Researcher: A phenylalanine sits among the helices of our target site, on a CFEM domain-containing protein from Fusarium.

The target sequence is: MKVSAFLSSVAVTLASIGSANAATPLCAITCFTAVMNHEAAKTCTEANMFLCMCKIKALTLAYRDCACSSCLTPQSKLDAIATGKDICNQYQAPVAWLPDTCPA

The starting minibinder, 63 residues long, is: NKKERAARKFESMVEPLKRRWRANVAAKATEESKEEYLKILRKNVAEWEKAHGVTISPSVFDL

Backbone model:
């Protein structure tokens, strides 16, 4: 019984799984590949291009701008931005400064 | 070999993104924009190939 209450705390972490959430839309793929062709990407010295996108603010912003202009639905715009933020978290280079939504 | 590394860089970025997309597709509606996406991806791949003098593996277009 005490172990069950302890496992109940683990069940709360299942709600955390819901926050690992961003469906990656197709437009996220096109936007990441567009960013690789961006002028600011030429200064990338990282072996992993995701790190350059996370660390070079011009690339991070270009990715968000691409998501906001080329993703076809409002939800896919949000999902593409969230995908970018999630990848940066995965590489321990979070971009908390990046807005979660498109500009008005 | 710089050309091979440039191709690897591009391909190594695309592959994890494809895996992420596929993992979410199970809950998806059928993707109606695939043709539009492939057109844009082909453009982005061609720009990279021209800029770096490389050929990107056609497998990047296998969604």
């Amino acid at each position: 019984m005490k172990v069950s209450a302890f496992l109940s705390s683990v069940a709360v972490t299942l709600a955390s799984i819901g926050s690992a959430n961003a469906a990656t839309p197709l437009c996220a793929i096109t936007c990441f590949t567009a960013v690789m062709n961006h002028e600011a990407a030429k200064t990338c010295t990282e072996a992993n291009m995701f790190l350059c996108m996370c660390k070079i603010k011009a690339l991070t912003l270009a990715y968000r701008d691409c998501a906001c202009s080329s993703c076809l639905t409002p939800q896919s715009k949000l999902d593409a931005i969230a995908t970018g933020k999630d990848i940066c978290n995965q590489y321990q280079a979070p971009v908390a400064w990046l807005p979660d939504t498109c500009p008005a | 070999n710089k050309k091979e590394r440039a191709a690897r860089k591009f391909e190594s970025m695309v592959e994890p993104l494809k895996r992420r997309w596929r993992a979410n597709v199970a809950a998806k509606a059928t993707e109606e924009s695939k043709e539009e996406y492939l057109k844009i991806l082909r453009k982005n791949v061609a720009e990279w190939e021209k800029a770096h003098g490389v050929t990107i593996s056609p497998s990047v277009f296998d969604l």

What faces that phenylalanine?

Modeller: Target Phe50 meets Met13, Pro16 and Leu17 on the binder's first helix, while the second helix lies across target Leu26, Thr30 and Thr33. All structures and binding effects here are computed, not measured.

Researcher: The first trial changes binder Arg20 to Tyr, in the first helix. What happens?

Modeller: It is expected to hurt binding badly. Arginine lies against target Thr24 and Ile87, forms a salt bridge with Asp86 and hydrogen-bonds to Gln90. Tyrosine lacks its charge and flexibility, which may matter, but the variant has no reliable placement to inspect.

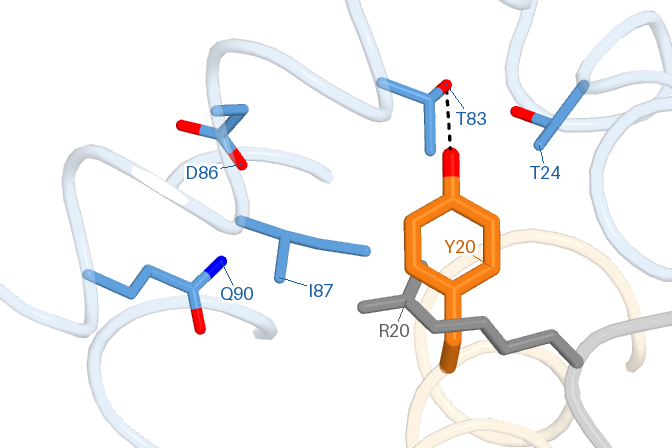
Binder Arg20 to Tyr, with the old side chain gray, the new one orange, and target residues including Asp86, Ile87 and Gln90 blue. Throughout, dashed lines are the polar contacts of just the one model drawn; a bond that most other predictions lack is treated as absent in the text.

Researcher: And Phe10 to Asn, earlier in that helix?

Modeller: The design is far less likely to bind, by the model. The ring rests on target Thr33 and Met36, whereas the small, polar asparagine only grazes Met49. The binder shifts and loses other contacts, suggesting that the ring helps seat it.

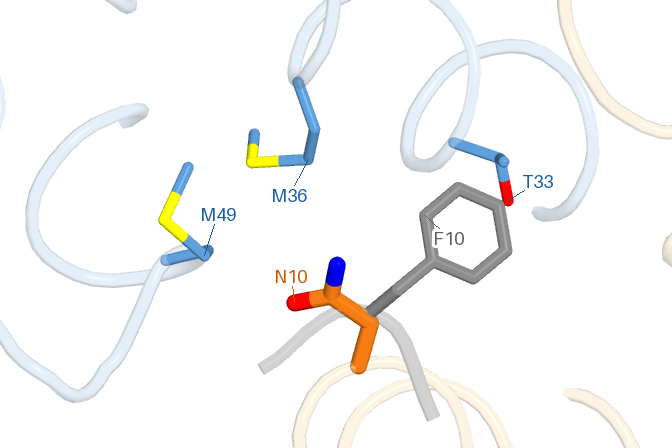
Binder Phe10 to Asn, with target Thr33, Met36 and Met49.

Researcher: What about Asn44 to Leu, in the second helix?

Modeller: That is predicted to diminish binding sharply. Asparagine hydrogen-bonds to target Thr33 and the backbone of Thr30. Leucine's side chain can make neither bond, which may be why the model finds no convincing complex.

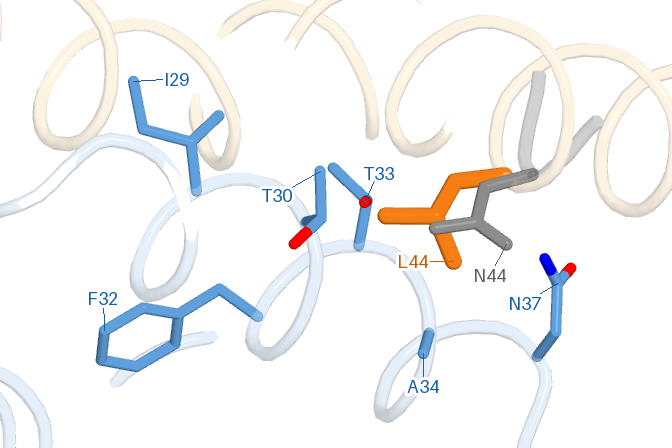
Binder Asn44 to Leu, overlaid on the earlier pose, with target Thr30, Thr33 and Asn37.

Researcher: How does Leu17 to Ile fare?

Modeller: Predicted binding is about the same. Leucine sits in a hydrophobic patch formed by target Ile29, Phe32 and Phe50. Isoleucine, equally large and nonpolar, keeps those partners and adds Ala28 and Ile87 without evident benefit. The starting design remains the current lead.

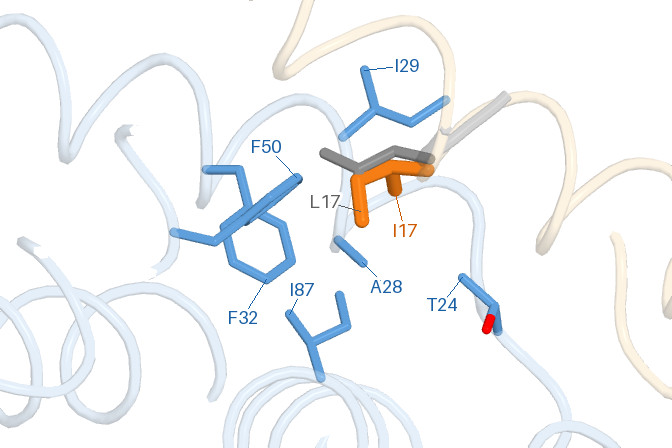
Binder Leu17 to Ile, with target Ile29, Phe32 and Phe50.

Researcher: And Glu36 to Met, in the second helix?

Modeller: It is expected to hurt greatly. Glutamate only brushes target Leu72, and the variant cannot be placed with confidence. A negative charge disappears, but the contacts do not explain the loss.

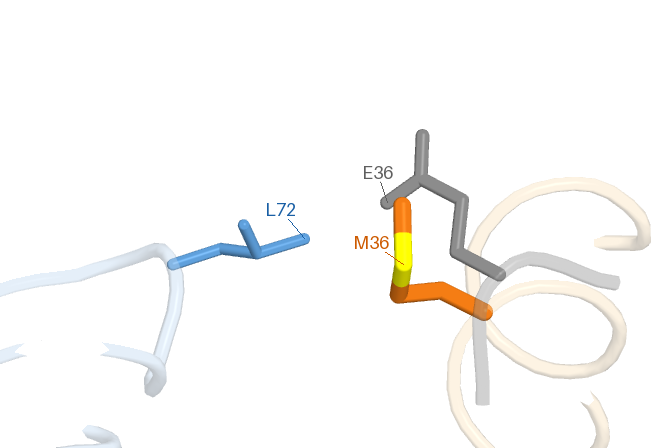
Binder Glu36 to Met, overlaid on the earlier pose, with target Leu72.

Researcher: What does Lys9 to Arg do in the first helix?

Modeller: It leaves predicted binding essentially unchanged, so lysine stays. Both long, positive side chains hydrogen-bond to the backbone of target Glu46, with lysine leaning on Ala47 and arginine on Met49.

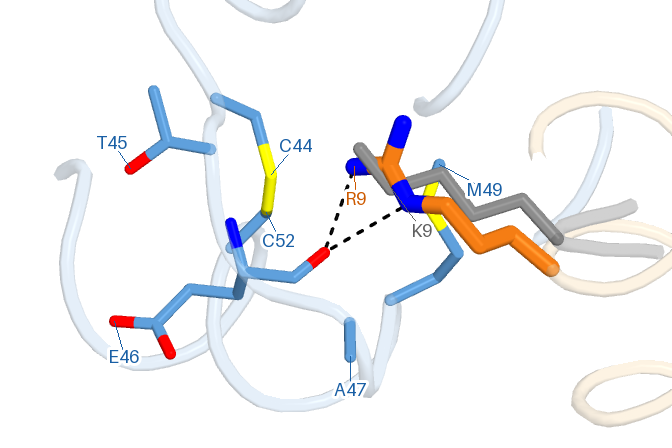
Binder Lys9 to Arg, with target Glu46, Ala47 and Met49.

Researcher: And Asn24 to Thr, farther along that helix?

Modeller: This replacement is predicted to boost binding, and the variant becomes the current lead. Threonine keeps the contact with target Ala23 and adds a hydrogen bond to the backbone of the target's own Thr24. Binder Val25 also reaches Ala23, so this target loop may be held more securely.

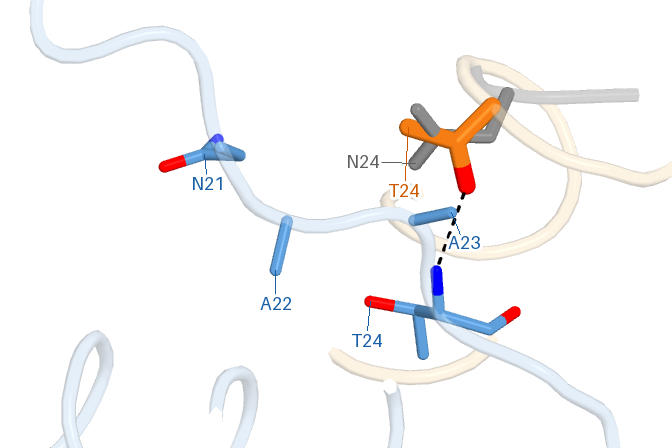
Binder Asn24 to Thr, with target Ala23 and Thr24.

Researcher: On that design, what about Leu17 to Trp?

Modeller: Binding becomes much less likely, by the model. Tryptophan keeps leucine's partners and extends to others, including target Tyr63 and Thr83, but binder Lys9 loses target Glu46, Ala47 and Met49. Fitting the bulky ring seems to disturb the helix elsewhere.

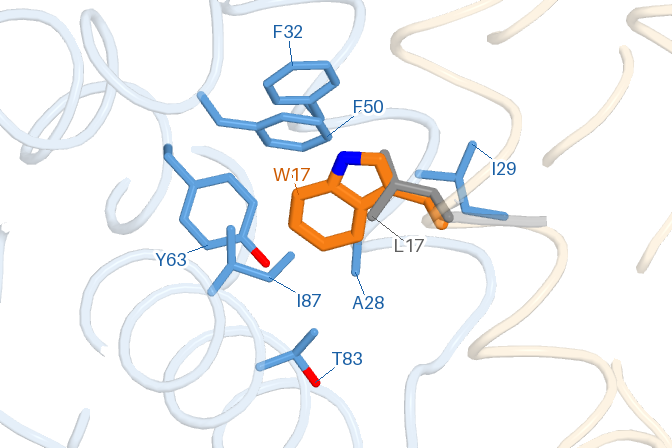
Binder Leu17 to Trp, with target Phe32, Phe50, Tyr63 and Thr83.

Researcher: And Leu17 to Tyr?

Modeller: A large drop in binding is predicted. Tyrosine adds target Ala28, Thr83 and Ile87, while binder Lys9 loses the same partners as with tryptophan. Touching more residues need not mean fitting better.

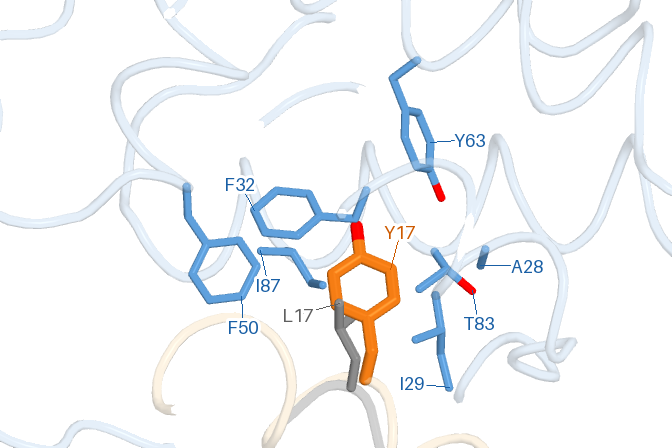
Binder Leu17 to Tyr, with target Ala28, Phe32, Thr83 and Ile87.

Researcher: What about Leu17 to Arg?

Modeller: It is expected to hurt severely, and no dependable pose emerges. Burying a charge where leucine meets target Ile29, Phe32 and Phe50 is probably costly.

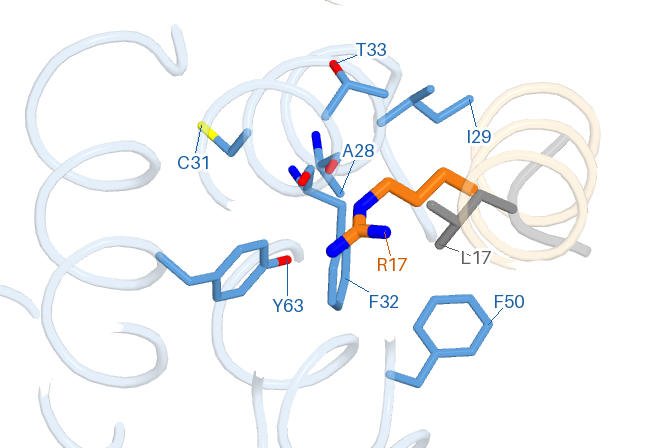
Binder Leu17 to Arg, overlaid on the earlier pose, with target Ile29, Phe32 and Phe50.

Researcher: In the second helix, how does Tyr37 to Ala fare?

Modeller: It is expected to help, and joins binder Thr24 in the current lead. Tyrosine touches target Leu26, Cys27 and Thr30, while alanine keeps only Leu26. Binder Glu47 trades packing against target Asn37 for a hydrogen bond, so less bulk may let this helix settle more comfortably.

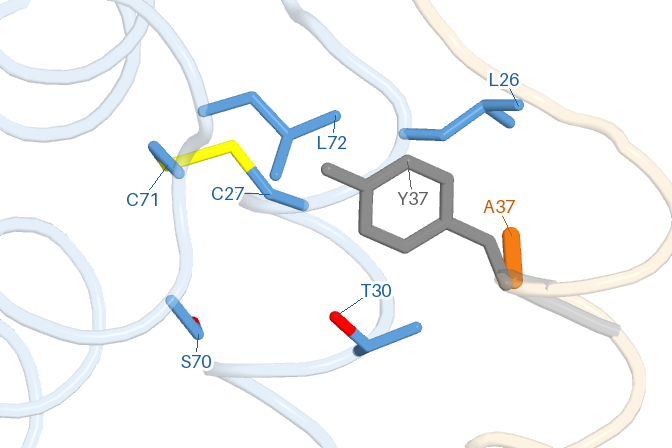
Binder Tyr37 to Ala, with target Leu26, Cys27 and Thr30.

Researcher: What does Arg20 to Tyr do in this background?

Modeller: It is predicted to diminish binding. Tyrosine retains target Thr24 and Ile87, reaches target Ile17 and hydrogen-bonds to the backbone of Leu14. However, arginine's bond to target Gln90 goes, as does binder Glu47's bond to Asn37, and the new contacts apparently do not compensate.

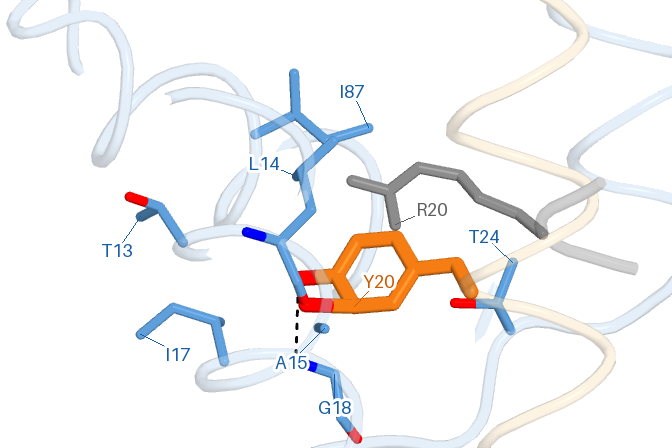
Binder Arg20 to Tyr, with target Leu14, Ile17, Thr24 and Ile87.

Researcher: And Glu47 to Asp, in the second helix?

Modeller: The variant is about as likely to bind, by the model, so glutamate stays. The shorter aspartate keeps the charge but scarcely reaches target Asn37, suggesting that the lost hydrogen bond contributes little.

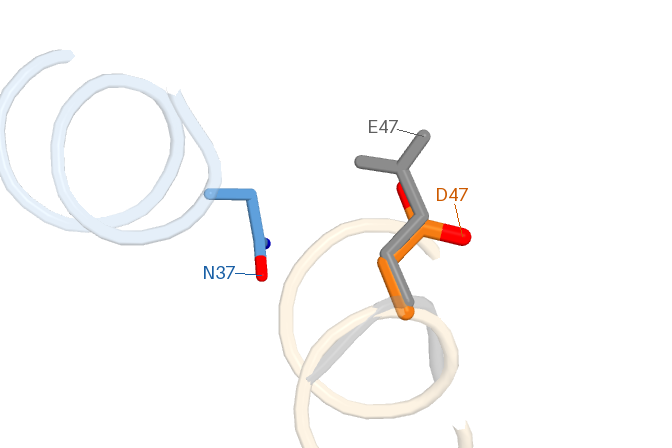
Binder Glu47 to Asp, with target Asn37.

Researcher: How does Leu17 to Tyr fare with binder Ala37 present?

Modeller: Again it is expected to hurt greatly. The ring spreads beyond leucine's patch to target Thr83 and Ile87, while binder Arg20 loses Ile87, Met13 loses Thr33 and Lys9 loses Ala47. Crowding remains a plausible cause.

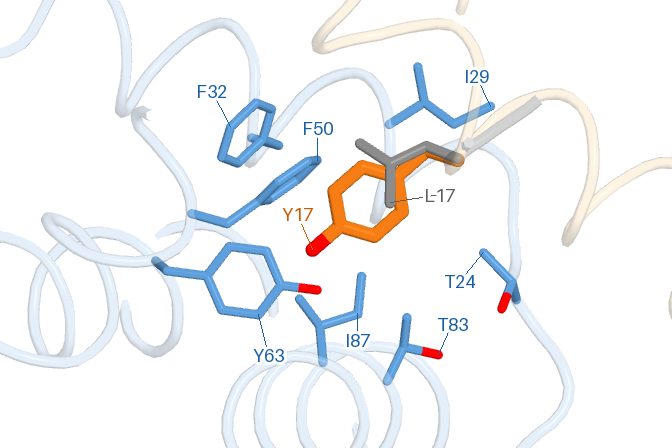
Binder Leu17 to Tyr, with target Phe32, Phe50, Thr83 and Ile87.

Researcher: What about Glu31 to Ile, early in the second helix?

Modeller: Predicted binding falls steeply. Glutamate only skims target Leu72 and Thr73, and the variant has no trustworthy pose. Isoleucine is uncharged and less suited to helices, but the contacts offer no explanation.

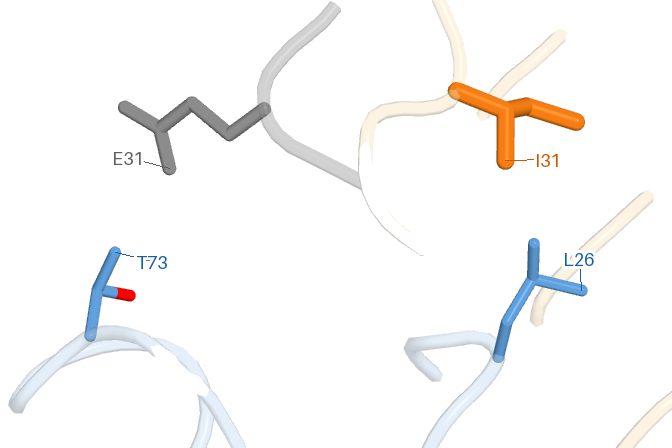
Binder Glu31 to Ile, overlaid on the earlier pose, with target Leu26 and Thr73.

Researcher: And Asn44 to Trp?

Modeller: By the model, that design is far less likely to bind. Tryptophan covers target Thr30, Thr33, Ala34 and Asn37 without asparagine's hydrogen bonds, and binder Glu32 loses target Pro25 and Leu26. Together with the leucine trial, this suggests a need for a compact polar group.

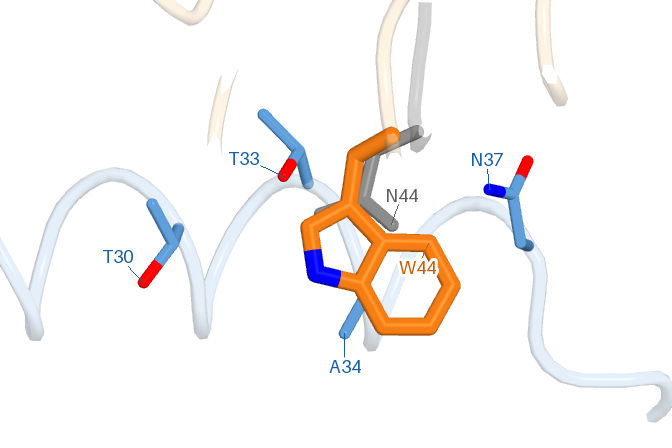
Binder Asn44 to Trp, with target Thr30, Thr33, Ala34 and Asn37.

Researcher: What does Pro16 to Glu do in the first helix?

Modeller: It is predicted to boost binding greatly, and enters the current lead. Both residues lie against target Phe50, and glutamate adds no salt bridge. Proline lacks the backbone amide hydrogen that a helix uses, so replacing it may make the helix more regular. Nearby contacts adjust: binder Phe10 gains target Met49, and binder Trp21 exchanges target Pro25 for Thr24.

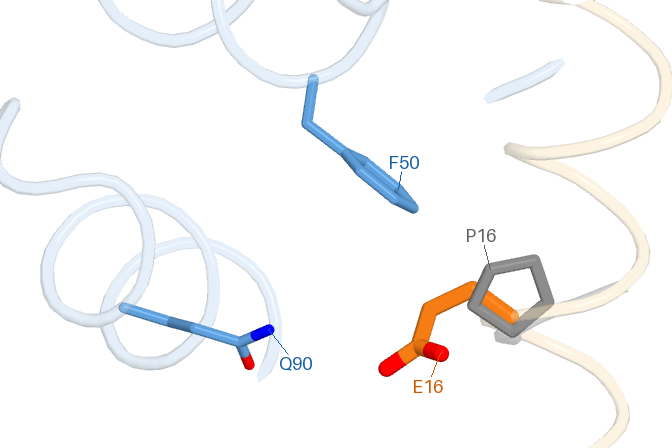
Binder Pro16 to Glu, with target Phe50 and Gln90.

Researcher: And Leu17 to Thr?

Modeller: That is expected to hurt, so leucine stays. Threonine touches target Ala28, Ile29 and Phe32 but misses Phe50. It is probably too short and polar to fill the patch.

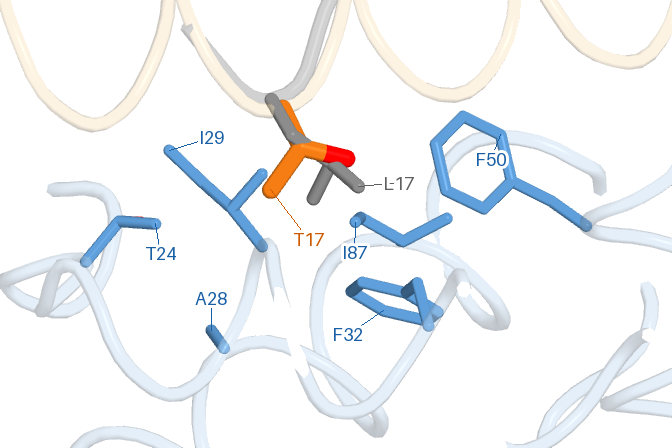
Binder Leu17 to Thr, with target Ala28, Ile29, Phe32 and Phe50.

Researcher: Which design comes out best overall?

Modeller: The one combining Asn24 to Thr, Tyr37 to Ala and Pro16 to Glu. By the model, it is far more likely to bind than the start, and its interface is confidently predicted.

Its sequence is: NKKERAARKFESMVEELKRRWRATVAAKATEESKEEALKILRKNVAEWEKAHGVTISPSVFDL

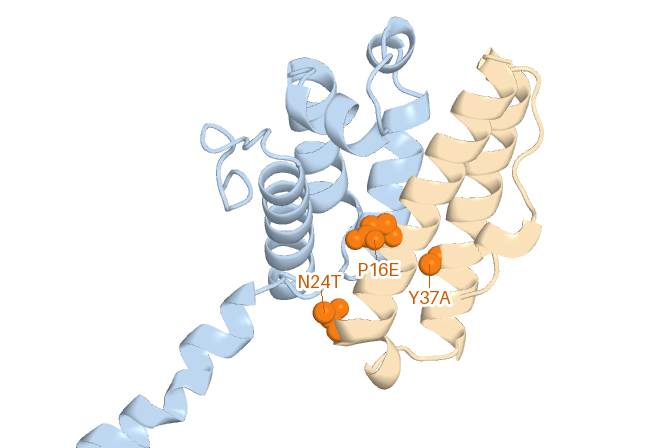
The whole final complex, with the target pale blue, the binder pale orange and side chains that differ from the start as orange spheres.

Researcher: What does this target want from a binder?

Modeller: The predictions favor a hydrophobic face on the first helix, with binder Phe10, Met13 and Leu17 covering target Ile29, Phe32, Met36, Met49 and Phe50. Position 17 suits leucine or isoleucine, and position 9 takes lysine or arginine. They also favor binder Arg20 reaching target Gln90, threonine at 24 bonding to the target's loop backbone, and Asn44 bonding to target Thr30 and Thr33. Alanine is preferred over tyrosine at 37, and glutamate over proline at 16.

They argue against large rings, arginine or threonine at binder position 17, asparagine at 10, tyrosine at 20 and hydrophobic side chains at 44. They also favor keeping binder Glu31 and Glu36, although both make little contact with the target.